The surface under this antibody was a strongly basic face of the target, with a greasy patch set between lysines and arginines. The target was the Arm DNA-binding domain-containing protein from Bacteroides fragilis, and the binder was an antibody Fv with one heavy and one light variable domain. Nothing here has been tested at the bench: structures and outcomes alike are computed predictions.

Target sequence: MANLFITIVPTKKMLNGKHKVRIAVSHNLATRYIPTNIIIDAENEFKNGKVVKRPDKDILNARLKKIYDMYYERCMKIEYANTLTCTQLIKYCIFAESR
Starting Fv, heavy then light: VH: QVQLQESGPGLVKPSETLSLTCTVSGGSILSYDVSWGWIRQPPGKGLEWIGSIDDFGTAYYNPSLKSRVTISVDTSKNQFSLKMNSMTAADTAVYYCARMQFLFVFGDEIESFFAFAYWGQGTLVTVSS VL: QSALTQPPSVSGAPGQRVAISCTGSSANIGAGGHVHWYQQLPRTAPKLLIYGTSNRPSGVPDRFSGSQSGTSASLVITGLQPEDEADYFCQSSDDYGRYSVFGTGTKVTVL

This is the structural model for those sequences.
Amino acid sequence: MANLFITIVPTKKMLNGKHKVRIAVSHNLATRYIPTNIIIDAENEFKNGKVVKRPDKDILNARLKKIYDMYYERCMKIEYANTLTCTQLIKYCIFAESR
Amino acid sequence: QVQLQESGPGLVKPSETLSLTCTVSGGSILSYDVSWGWIRQPPGKGLEWIGSIDDFGTAYYNPSLKSRVTISVDTSKNQFSLKMNSMTAADTAVYYCARMQFLFVFGDEIESFFAFAYWGQGTLVTVSS
Amino acid sequence: QSALTQPPSVSGAPGQRVAISCTGSSANIGAGGHVHWYQQLPRTAPKLLIYGTSNRPSGVPDRFSGSQSGTSASLVITGLQPEDEADYFCQSSDDYGRYSVFGTGTKVTVL
Repeated sequence: MANLFITIVPTKKMLNGKHKVRIAVSHNLATRYIPTNIIIDAENEFKNGKVVKRPDKDILNARLKKIYDMYYERCMKIEYANTLTCTQLIKYCIFAESR
Repeated sequence: QVQLQESGPGLVKPSETLSLTCTVSGGSILSYDVSWGWIRQPPGKGLEWIGSIDDFGTAYYNPSLKSRVTISVDTSKNQFSLKMNSMTAADTAVYYCARMQFLFVFGDEIESFFAFAYWGQGTLVTVSS
Repeated sequence: QSALTQPPSVSGAPGQRVAISCTGSSANIGAGGHVHWYQQLPRTAPKLLIYGTSNRPSGVPDRFSGSQSGTSASLVITGLQPEDEADYFCQSSDDYGRYSVFGTGTKVTVL
């Protein structure tokens, strides 16, 4: 089954030097990253799956948890997920209707 | 599918407050990863973003209008609203509500963009004495 | 906070190519902001035409294309059709949706 976690990809820095927080999805020996609109100023503002070292970290982490839970729920509802590539699984989770 | 409809007065007196409401149907005002925006267009002129409110209830405003604009959500009615104080003739425009949402591109990397994908039909507001 | 600059009008005969420029600054397009384009047919609401510089939503013909470089963006219409006669607006926004600025608009006339 798919494994999901919150991360940054340090080698995928934005042009202004900032980092977009992403939901990593690992499925069938592949990992792809779903971008979020949560952006941090530096790599050291992210540790162990959480935003750290900024005044608004609790708000950002709450938003990230909501996004993570949404994707997790959608991914876990997929029948015959083992027949899908990682990309196909992600497309299903992105385009699934929200409750 | 999501549909948006503006409602409110078509005529406002100078110095008074405009109050508009956008009713959302075919979807929830509480949808994840969306923003609900107001955009206006003076007759024969371009579009001006007024402000938006995100799915966490945080509002963002055009700095040039911020001092007189308030955007809010009424979840029980599946609506969001615009209040604009101190109206003048320069505020005569068609007012649109719209929904921003993520649009994804699947290449070597997954990319996302946040754009106004759904628009109301617009409502003309005239400011006249 | 200034609007993005577009030519007021462009024109072409059916089948021709027209291009619409959208000029911003280092504060918007040049700061890594992506450009979106909207088509507004007469007496209708704007409709999303191009997003993220060059991507077409479902239902938008491939004769519409977009590009972006430096502080400017461009929308190109090839094979111009009578139904393309409309106003076209560019938009720059951040990835958060916290800020948005529209272009001044361009009227496309089909001769």

Residues are numbered straight along each chain, not in an antibody scheme. In the starting model most of the contact came from the heavy chain. Its third CDR put Phe104 on the target's Ile34 and Ile94, Phe106 on Lys91, Ile94 and Phe95, and Ile110 on Arg32, Pro35 and Ile90. The backbones of heavy Gly107 and Asp108 hydrogen-bonded to the target's Arg32. In the second heavy CDR, Asp54 and Asp55 formed salt bridges with the target's Arg63 and Lys66. The light chain added Asp95, paired with the target's Lys20, and Tyr96, lying on Asn37, Ile38 and Ile39. Each mutant below was compared with the parent, meaning the best design so far.

The first mutant was heavy E109D/light Y96R. Predicted affinity class: improved. Heavy Glu109, in the third CDR, had only packed against the target's Lys12; Asp109 kept that contact and added a salt bridge. Light Arg96 gave up the tyrosine's packing for a hydrogen bond to the backbone of the target's Ile39 and a salt bridge with its Asp56, though it sat near the like-charged Arg54. The new acid-lysine pair may have helped, but the edits were not separated. Both were carried forward.

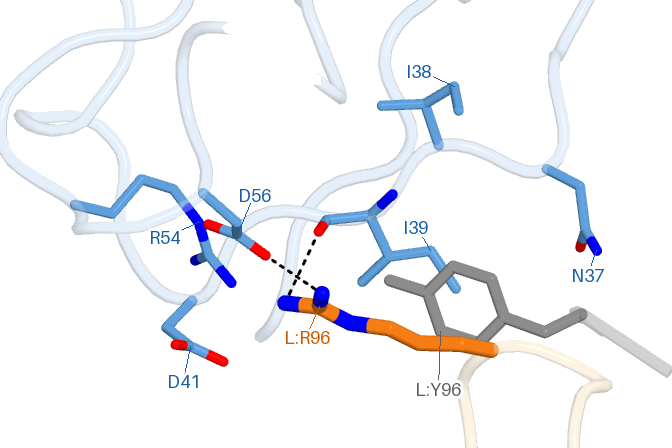
Light Y96R, old side chain gray and new one orange, with the target's Asn37, Ile39, Arg54 and Asp56 among the residues in blue. Each close-up shows one of several predicted models, with close polar atoms joined by dashes; some don't hold up in repeat predictions, and the text doesn't count them.

Next came heavy F114I/light R96Y, which put the original light tyrosine back. Modelled in complex with the target, this mutant was seemingly no different as a binder. Heavy residue 114, late in the third CDR, had no steady contact as Phe or as Ile. Light Tyr96 packed on the target's Ile39 but lost the arginine's polar contacts, and neighbouring light Asp95 lost its salt bridge with Lys18. Perhaps the packing made up for the lost polar contacts. The parent stayed.

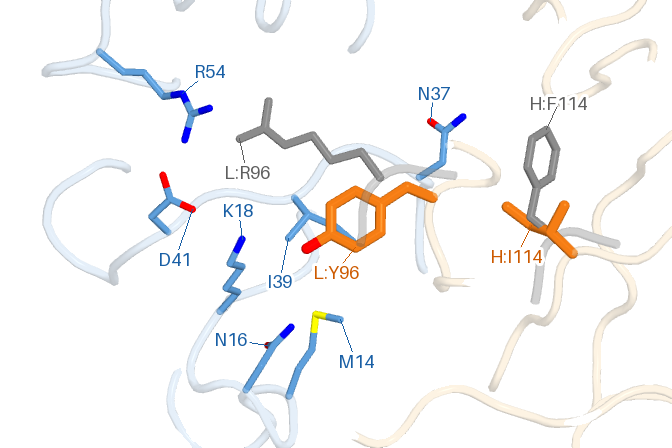
Light R96Y and heavy F114I, with the target's Lys18, Asn37, Ile39 and Arg54 among the residues drawn.

With heavy F56Y/light A31S, binding was basically pushed nowhere, according to the prediction. Heavy Phe56, in the second CDR, had packed on the target's Arg63 and Lys66; Tyr56 kept only Arg63, and heavy Asp54 lost its salt bridge with that arginine. Light Ala31, in the first CDR, had made a backbone hydrogen bond to the target's Asn16, which Ser31 hardly met. Heavy Phe102 gained packing on Pro35, a possible offset. The parent was kept.

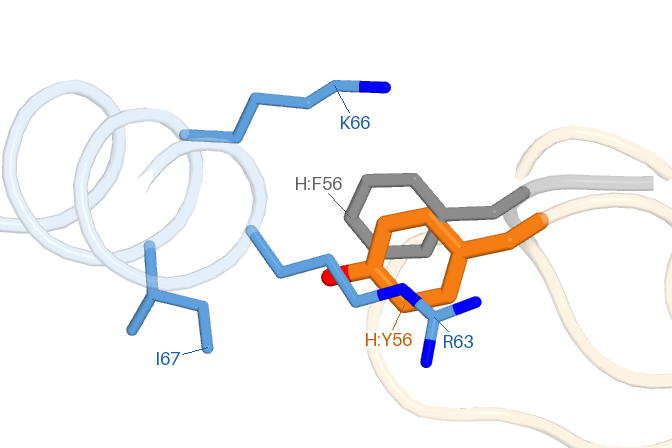
Heavy F56Y, beside the target's Arg63, Lys66 and Ile67.

The heavy F102S/D109N mutant followed. Its predicted affinity stood below that of the parent. Heavy Phe102, in the third CDR, had packed on the target's Thr36 and Asn37, while Ser102 only grazed Asn37. Asn109 had no steady contact where Asp109 had paired with Lys12. The pose shifted, and heavy Phe104 lost its packing on Pro35 and Ile94. Losing a charge opposite a lysine is a plausible part of the cost, but the pair cannot be split. Neither edit was kept.

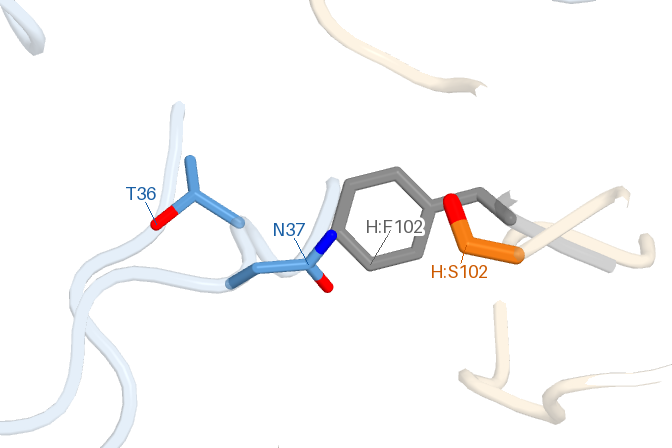
Heavy F102S, with the target's Thr36 and Asn37.

In heavy F56V/F104D, valine replaced the second-CDR Phe56 and aspartate replaced Phe104. Predicted affinity class: severely compromised. In the parent, Phe56 lay on the target's Arg63 and Lys66, and Phe104 on Ile34, Pro35 and Ile94. The model could not settle on a reliable placement for this mutant, so its new contacts cannot be read. A charged aspartate facing that greasy patch is a likely problem, though Val56 may have contributed. The parent was unchanged.

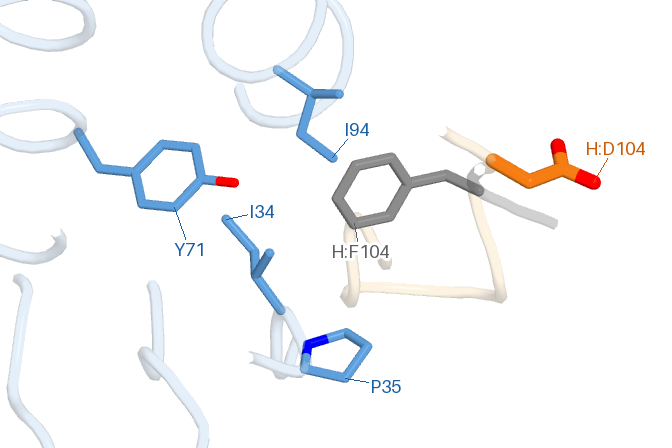
Heavy F104D, laid onto the earlier design's pose, near the target's Ile34, Pro35, Tyr71 and Ile94.

Heavy F56Y returned, now as heavy F56Y/F102Q. Modelled in complex with the target, this mutant was seemingly a stronger binder. As before, Tyr56 kept Arg63, lost Lys66 and cost Asp54 its salt bridge. Gln102 exchanged Phe102's packing on the target's Thr36 and Asn37 for a hydrogen bond to the backbone of Pro35. Nearby, heavy Glu111 gained a salt bridge with Arg22, the backbone of Ile110 a hydrogen bond to the same arginine, and Phe114 packing on Asn37. Since F56Y had made no predicted difference in its earlier pairing, Gln102 is the likelier source of the gain, but that is not isolated. Both edits joined the parent.

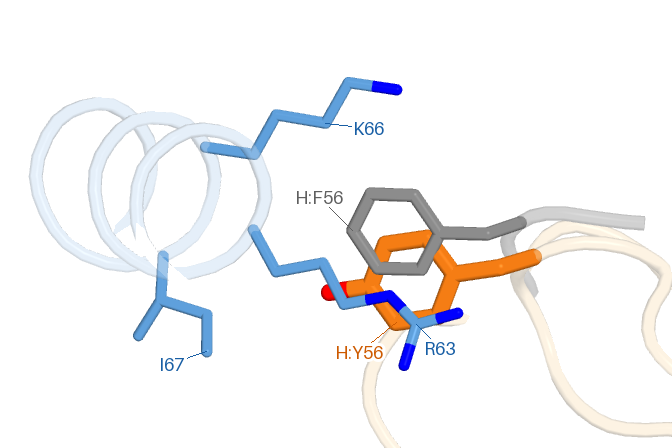
Heavy F56Y, with the target's Arg63, Lys66 and Ile67.

Heavy D33L/light G97L basically pushed predicted binding upward. Heavy Asp33, in the first CDR, had hardly met the target's Asn37 and Ile67; Leu33 packed on both and on Thr36. Light residue 97, in the third CDR, had no steady contact before or after. Heavy Asp55 gained a hydrogen bond to Asn37, while heavy Phe104 lost Pro35 and light Arg96 its packing on Ile39. Leucine's greasy side chain probably suited Ile67 better than aspartate did. Both edits were carried forward.

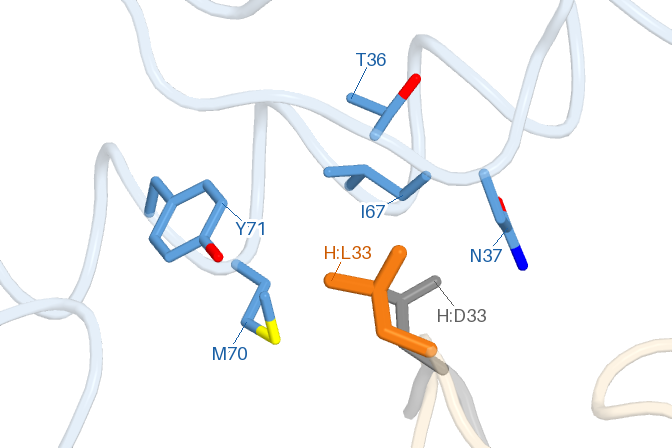
Heavy D33L, with the target's Thr36, Asn37 and Ile67 among the residues drawn.

The heavy F104Q/F106I mutant changed two third-CDR aromatics at once. Its predicted affinity stood far below that of the parent. Gln104 kept the target's Ile94 but lost Ile34. Ile106 still packed on Lys91, Ile94 and Phe95, as Phe106 had. Elsewhere, heavy Leu33 lost Thr36, Asp55 its hydrogen bond to Asn37, and Asp109 its packing on Lys12. Polar glutamine probably suited the greasy patch poorly, but Ile106 cannot be cleared. The parent stood.

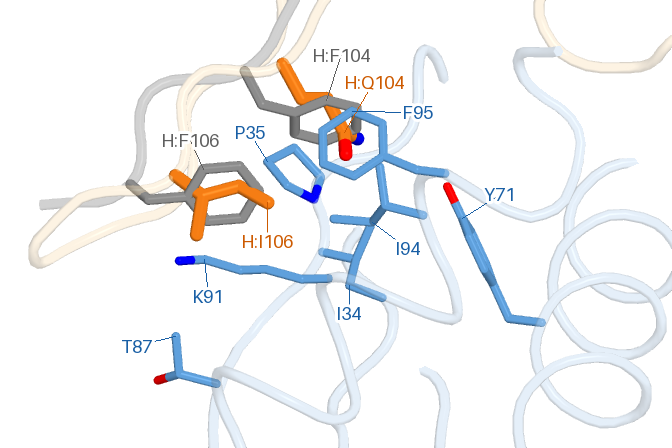
Heavy F104Q and F106I, with the target's Ile34, Lys91, Ile94 and Phe95 among the residues drawn.

Then came heavy D108E/light R96D. Predicted affinity class: unaltered. Heavy Glu108 kept the backbone hydrogen bond to the target's Arg32. Light Arg96 had hydrogen-bonded to the backbone of Ile39 and paired with Asp41, close to the like-charged Lys18 and Arg54; Asp96 instead paired with Lys18 and packed on Ile39. Light Asp95 lost its contacts with Asn16, Lys18 and Ile39. One acid may simply have taken over the other's lysine. The parent was kept.

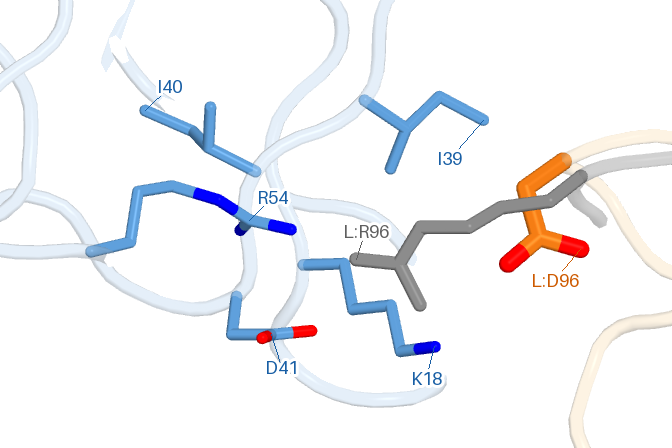
Light R96D, near the target's Lys18, Ile39, Asp41 and Arg54.

Heavy S112G/light G32A touched two quiet positions. Modelled in complex with the target, this mutant was seemingly a far weaker binder. Heavy Ser112, late in the third CDR, had only grazed the target's Lys20 and Pro35, and Gly112 even gained a backbone hydrogen bond to Lys20. Light Gly32, in the first CDR, had brushed Leu15, and Ala32 made no steady contact. Light Asp95 moved from packing on Ile39 to packing on Lys18. These contacts do not explain so large a predicted drop. Neither edit was kept.

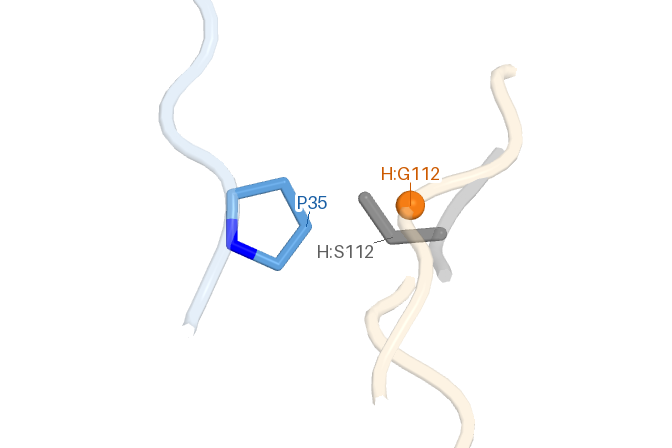
Heavy S112G, with the target's Pro35.

With heavy S31N/S112Q, binding was basically pushed downward in the prediction. Heavy residue 31, in the first CDR, grazed the target's Glu97 as Ser or Asn. Gln112 packed on Pro35 and hydrogen-bonded to its backbone, where Ser112 had made only light contact. Meanwhile heavy Leu33 lost Thr36 and Asn37, and Asp55 lost its hydrogen bond to Asn37. The bulkier glutamine may have gained its contacts at its neighbours' expense. The parent remained.

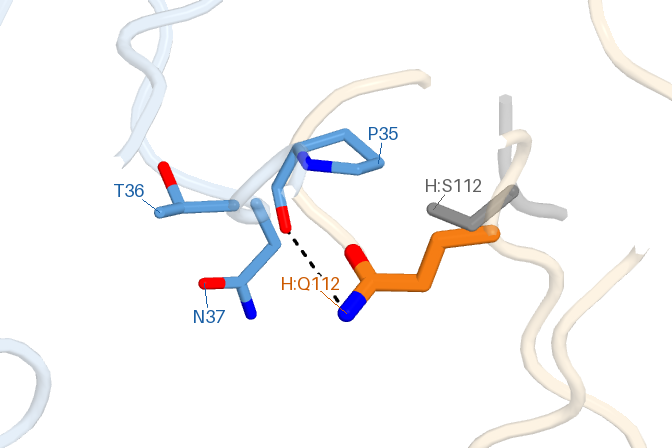
Heavy S112Q, with the target's Pro35, Thr36 and Asn37.

Heavy D55N/Q102F restored the original phenylalanine at 102. Predicted affinity stood below that of the parent. Asn55, in the second CDR, lost Asp55's hydrogen bond to the target's Asn37. Phe102 packed on Pro35, Thr36 and Asn37 but gave up Gln102's hydrogen bond to the Pro35 backbone. Heavy Phe104 also regained Pro35, so the loss was not one of packing; the missing polar contacts are the likelier cause. The parent did not change.

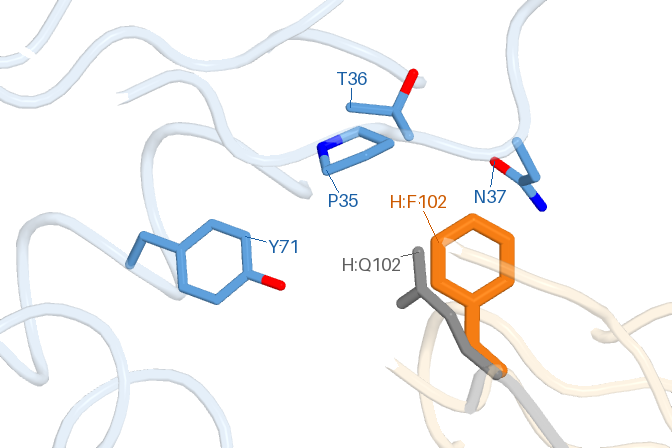
Heavy Q102F, with the target's Pro35, Thr36, Asn37 and Tyr71.

In heavy L33G/light S100T, glycine replaced the leucine at 33. Predicted affinity class: unaltered. Gly33 only brushed the target's Asn37, losing Thr36 and Ile67. Next to it, heavy Tyr32 left Lys66, packed on Asn37 and Ile67, and hydrogen-bonded to the Asn37 backbone. Light residue 100, in the third CDR, had no steady contact either way. Tyr32 seems to have filled in for the lost leucine. The parent was kept.

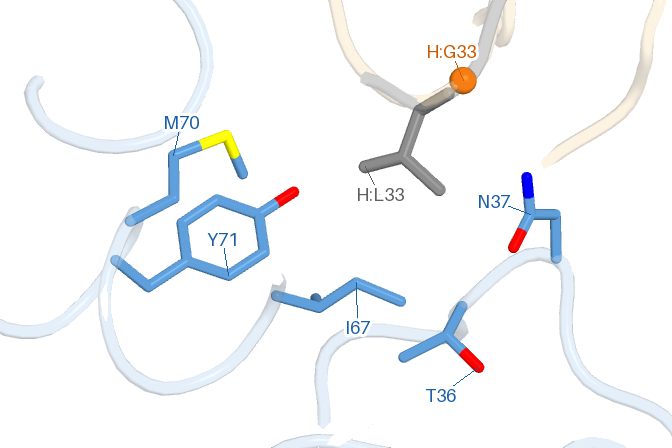
Heavy L33G, with the target's Thr36, Asn37, Ile67 and Met70 among the residues drawn.

Heavy D109K/S112E moved charge around within the third CDR. Modelled in complex with the target, this mutant was seemingly a far weaker binder. Lys109 lost the salt bridge with the target's Lys12 and only grazed Thr87. Glu112 packed on Lys20 and Pro35 and paired with Lys20, but the whole pose was different. A lysine in place of an acid on this basic face is a likely fault, though Glu112 may share it. Both edits were dropped.

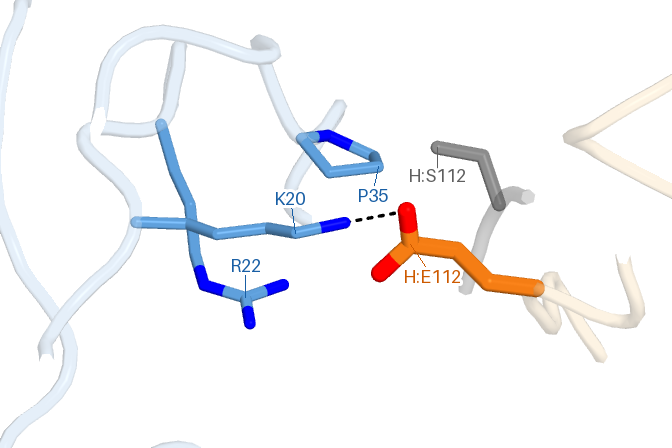
Heavy S112E, with the target's Lys20, Arg22 and Pro35.

Heavy F104W/F114Y basically pushed predicted binding far downward. Trp104 packed on the target's Ile34, Pro35, Ile94 and Phe95, more widely than Phe104 had, and Tyr114 stayed on Asn37 like Phe114. Yet heavy Leu33 lost Thr36, Asp55 lost Asn37, and Gln102 lost its hydrogen bond to the Pro35 backbone. The larger tryptophan may have pushed the surrounding loops out of place. The parent stood.

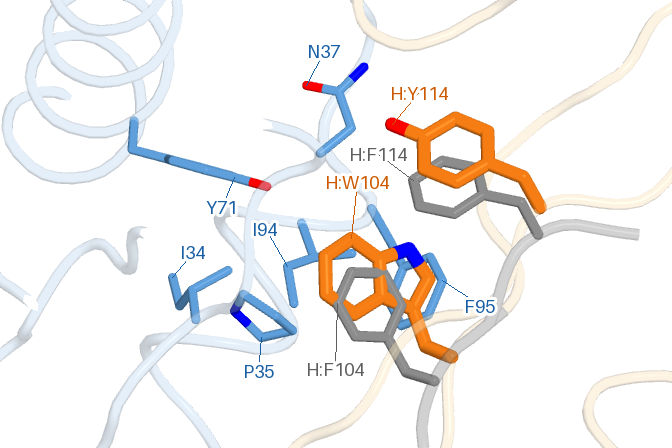
Heavy F104W and F114Y, with the target's Ile34, Pro35, Asn37, Ile94 and Phe95 among the residues drawn.

The next mutant was heavy F106M/light D95Y. Its predicted affinity stood far below that of the parent. Met106 had no steady contact, where Phe106 had packed on the target's Lys91, Ile94 and Phe95. Light Tyr95 packed on Asn37 and Ile39 and hydrogen-bonded to the Asn37 backbone, but lost Asp95's hydrogen bond to Asn16 and salt bridge with Lys18. The pose shifted, and heavy Asp55, Gln102 and Phe104 each lost a contact. An aromatic contact and an acid-lysine pair went together, so neither can be blamed alone. The parent was kept.

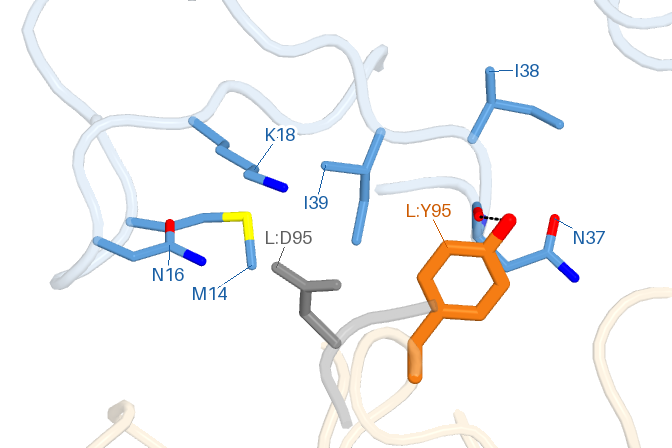
Light D95Y, with the target's Asn16, Lys18, Asn37 and Ile39 among the residues drawn.

Heavy Q102T/F106Y followed. Predicted affinity class: severely compromised. Thr102 had no steady contact, so the hydrogen bond to the target's Pro35 backbone was gone. Tyr106 also lost Lys91, Ile94 and Phe95. Heavy Leu103 and Val105 picked up part of that surface, but Phe104 lost Ile34 and Ile94, and the Gly107 backbone lost Arg32. Tyrosine's added polarity may have suited the greasy patch poorly, though Thr102 came with it. Neither edit was kept.

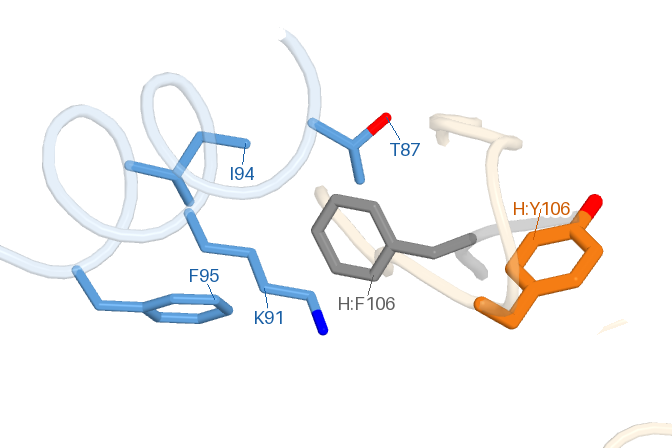
Heavy F106Y, with the target's Thr87, Lys91, Ile94 and Phe95.

The best design overall was therefore the heavy D33L/light G97L mutant, which also carried heavy E109D, F56Y and F102Q and light Y96R. It was predicted to bind far more strongly than the start.

Final Fv, heavy then light: VH: QVQLQESGPGLVKPSETLSLTCTVSGGSILSYLVSWGWIRQPPGKGLEWIGSIDDYGTAYYNPSLKSRVTISVDTSKNQFSLKMNSMTAADTAVYYCARMQQLFVFGDDIESFFAFAYWGQGTLVTVSS VL: QSALTQPPSVSGAPGQRVAISCTGSSANIGAGGHVHWYQQLPRTAPKLLIYGTSNRPSGVPDRFSGSQSGTSASLVITGLQPEDEADYFCQSSDDRLRYSVFGTGTKVTVL

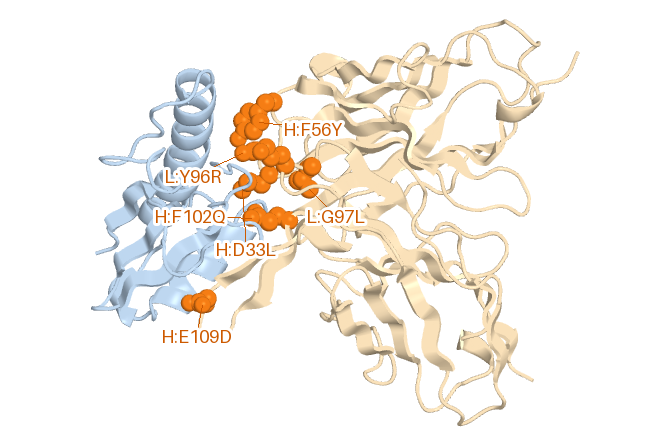
The whole final complex, target pale blue and binder pale orange, with the side chains that differ from the start as orange spheres.

Taken together, the predictions favor a binder that fills the greasy patch and sets acids around it. The patch, formed by the target's Ile34, Ile94 and Phe95 with Lys91 alongside, was best served by phenylalanine at heavy 104 and 106. Every mutant that changed either residue was predicted far worse, whether the replacement was polar, charged, smaller or larger, although each also carried a second edit.

Around the patch, the target's lysines and arginines favor acids. Heavy Asp109 faced Lys12, and both mutants that replaced it were predicted to lose affinity. Heavy Glu111 reached Lys20 and Arg22, and light Asp95 reached Lys18. Light 96 was forgiving: Arg, Tyr and Asp scarcely differed in prediction, given their partner edits. Heavy 102 favored glutamine, which could reach the Pro35 backbone; Phe and Thr there came with predicted losses, again in company. Heavy Asp55 looked worth keeping for Asn37, on thinner evidence.

At heavy 33, leucine and glycine were predicted equal, so filling that spot seems optional; the aspartate did less well, though its replacement was never tested alone. Heavy Ser112 is best left as it is, since Gly, Gln and Glu all came with predicted losses, even when they gained contacts. What to avoid, then, is polar or charged groups on the greasy patch, a lysine facing Lys12, and extra bulk that wins local contacts while disturbing the neighbouring loops.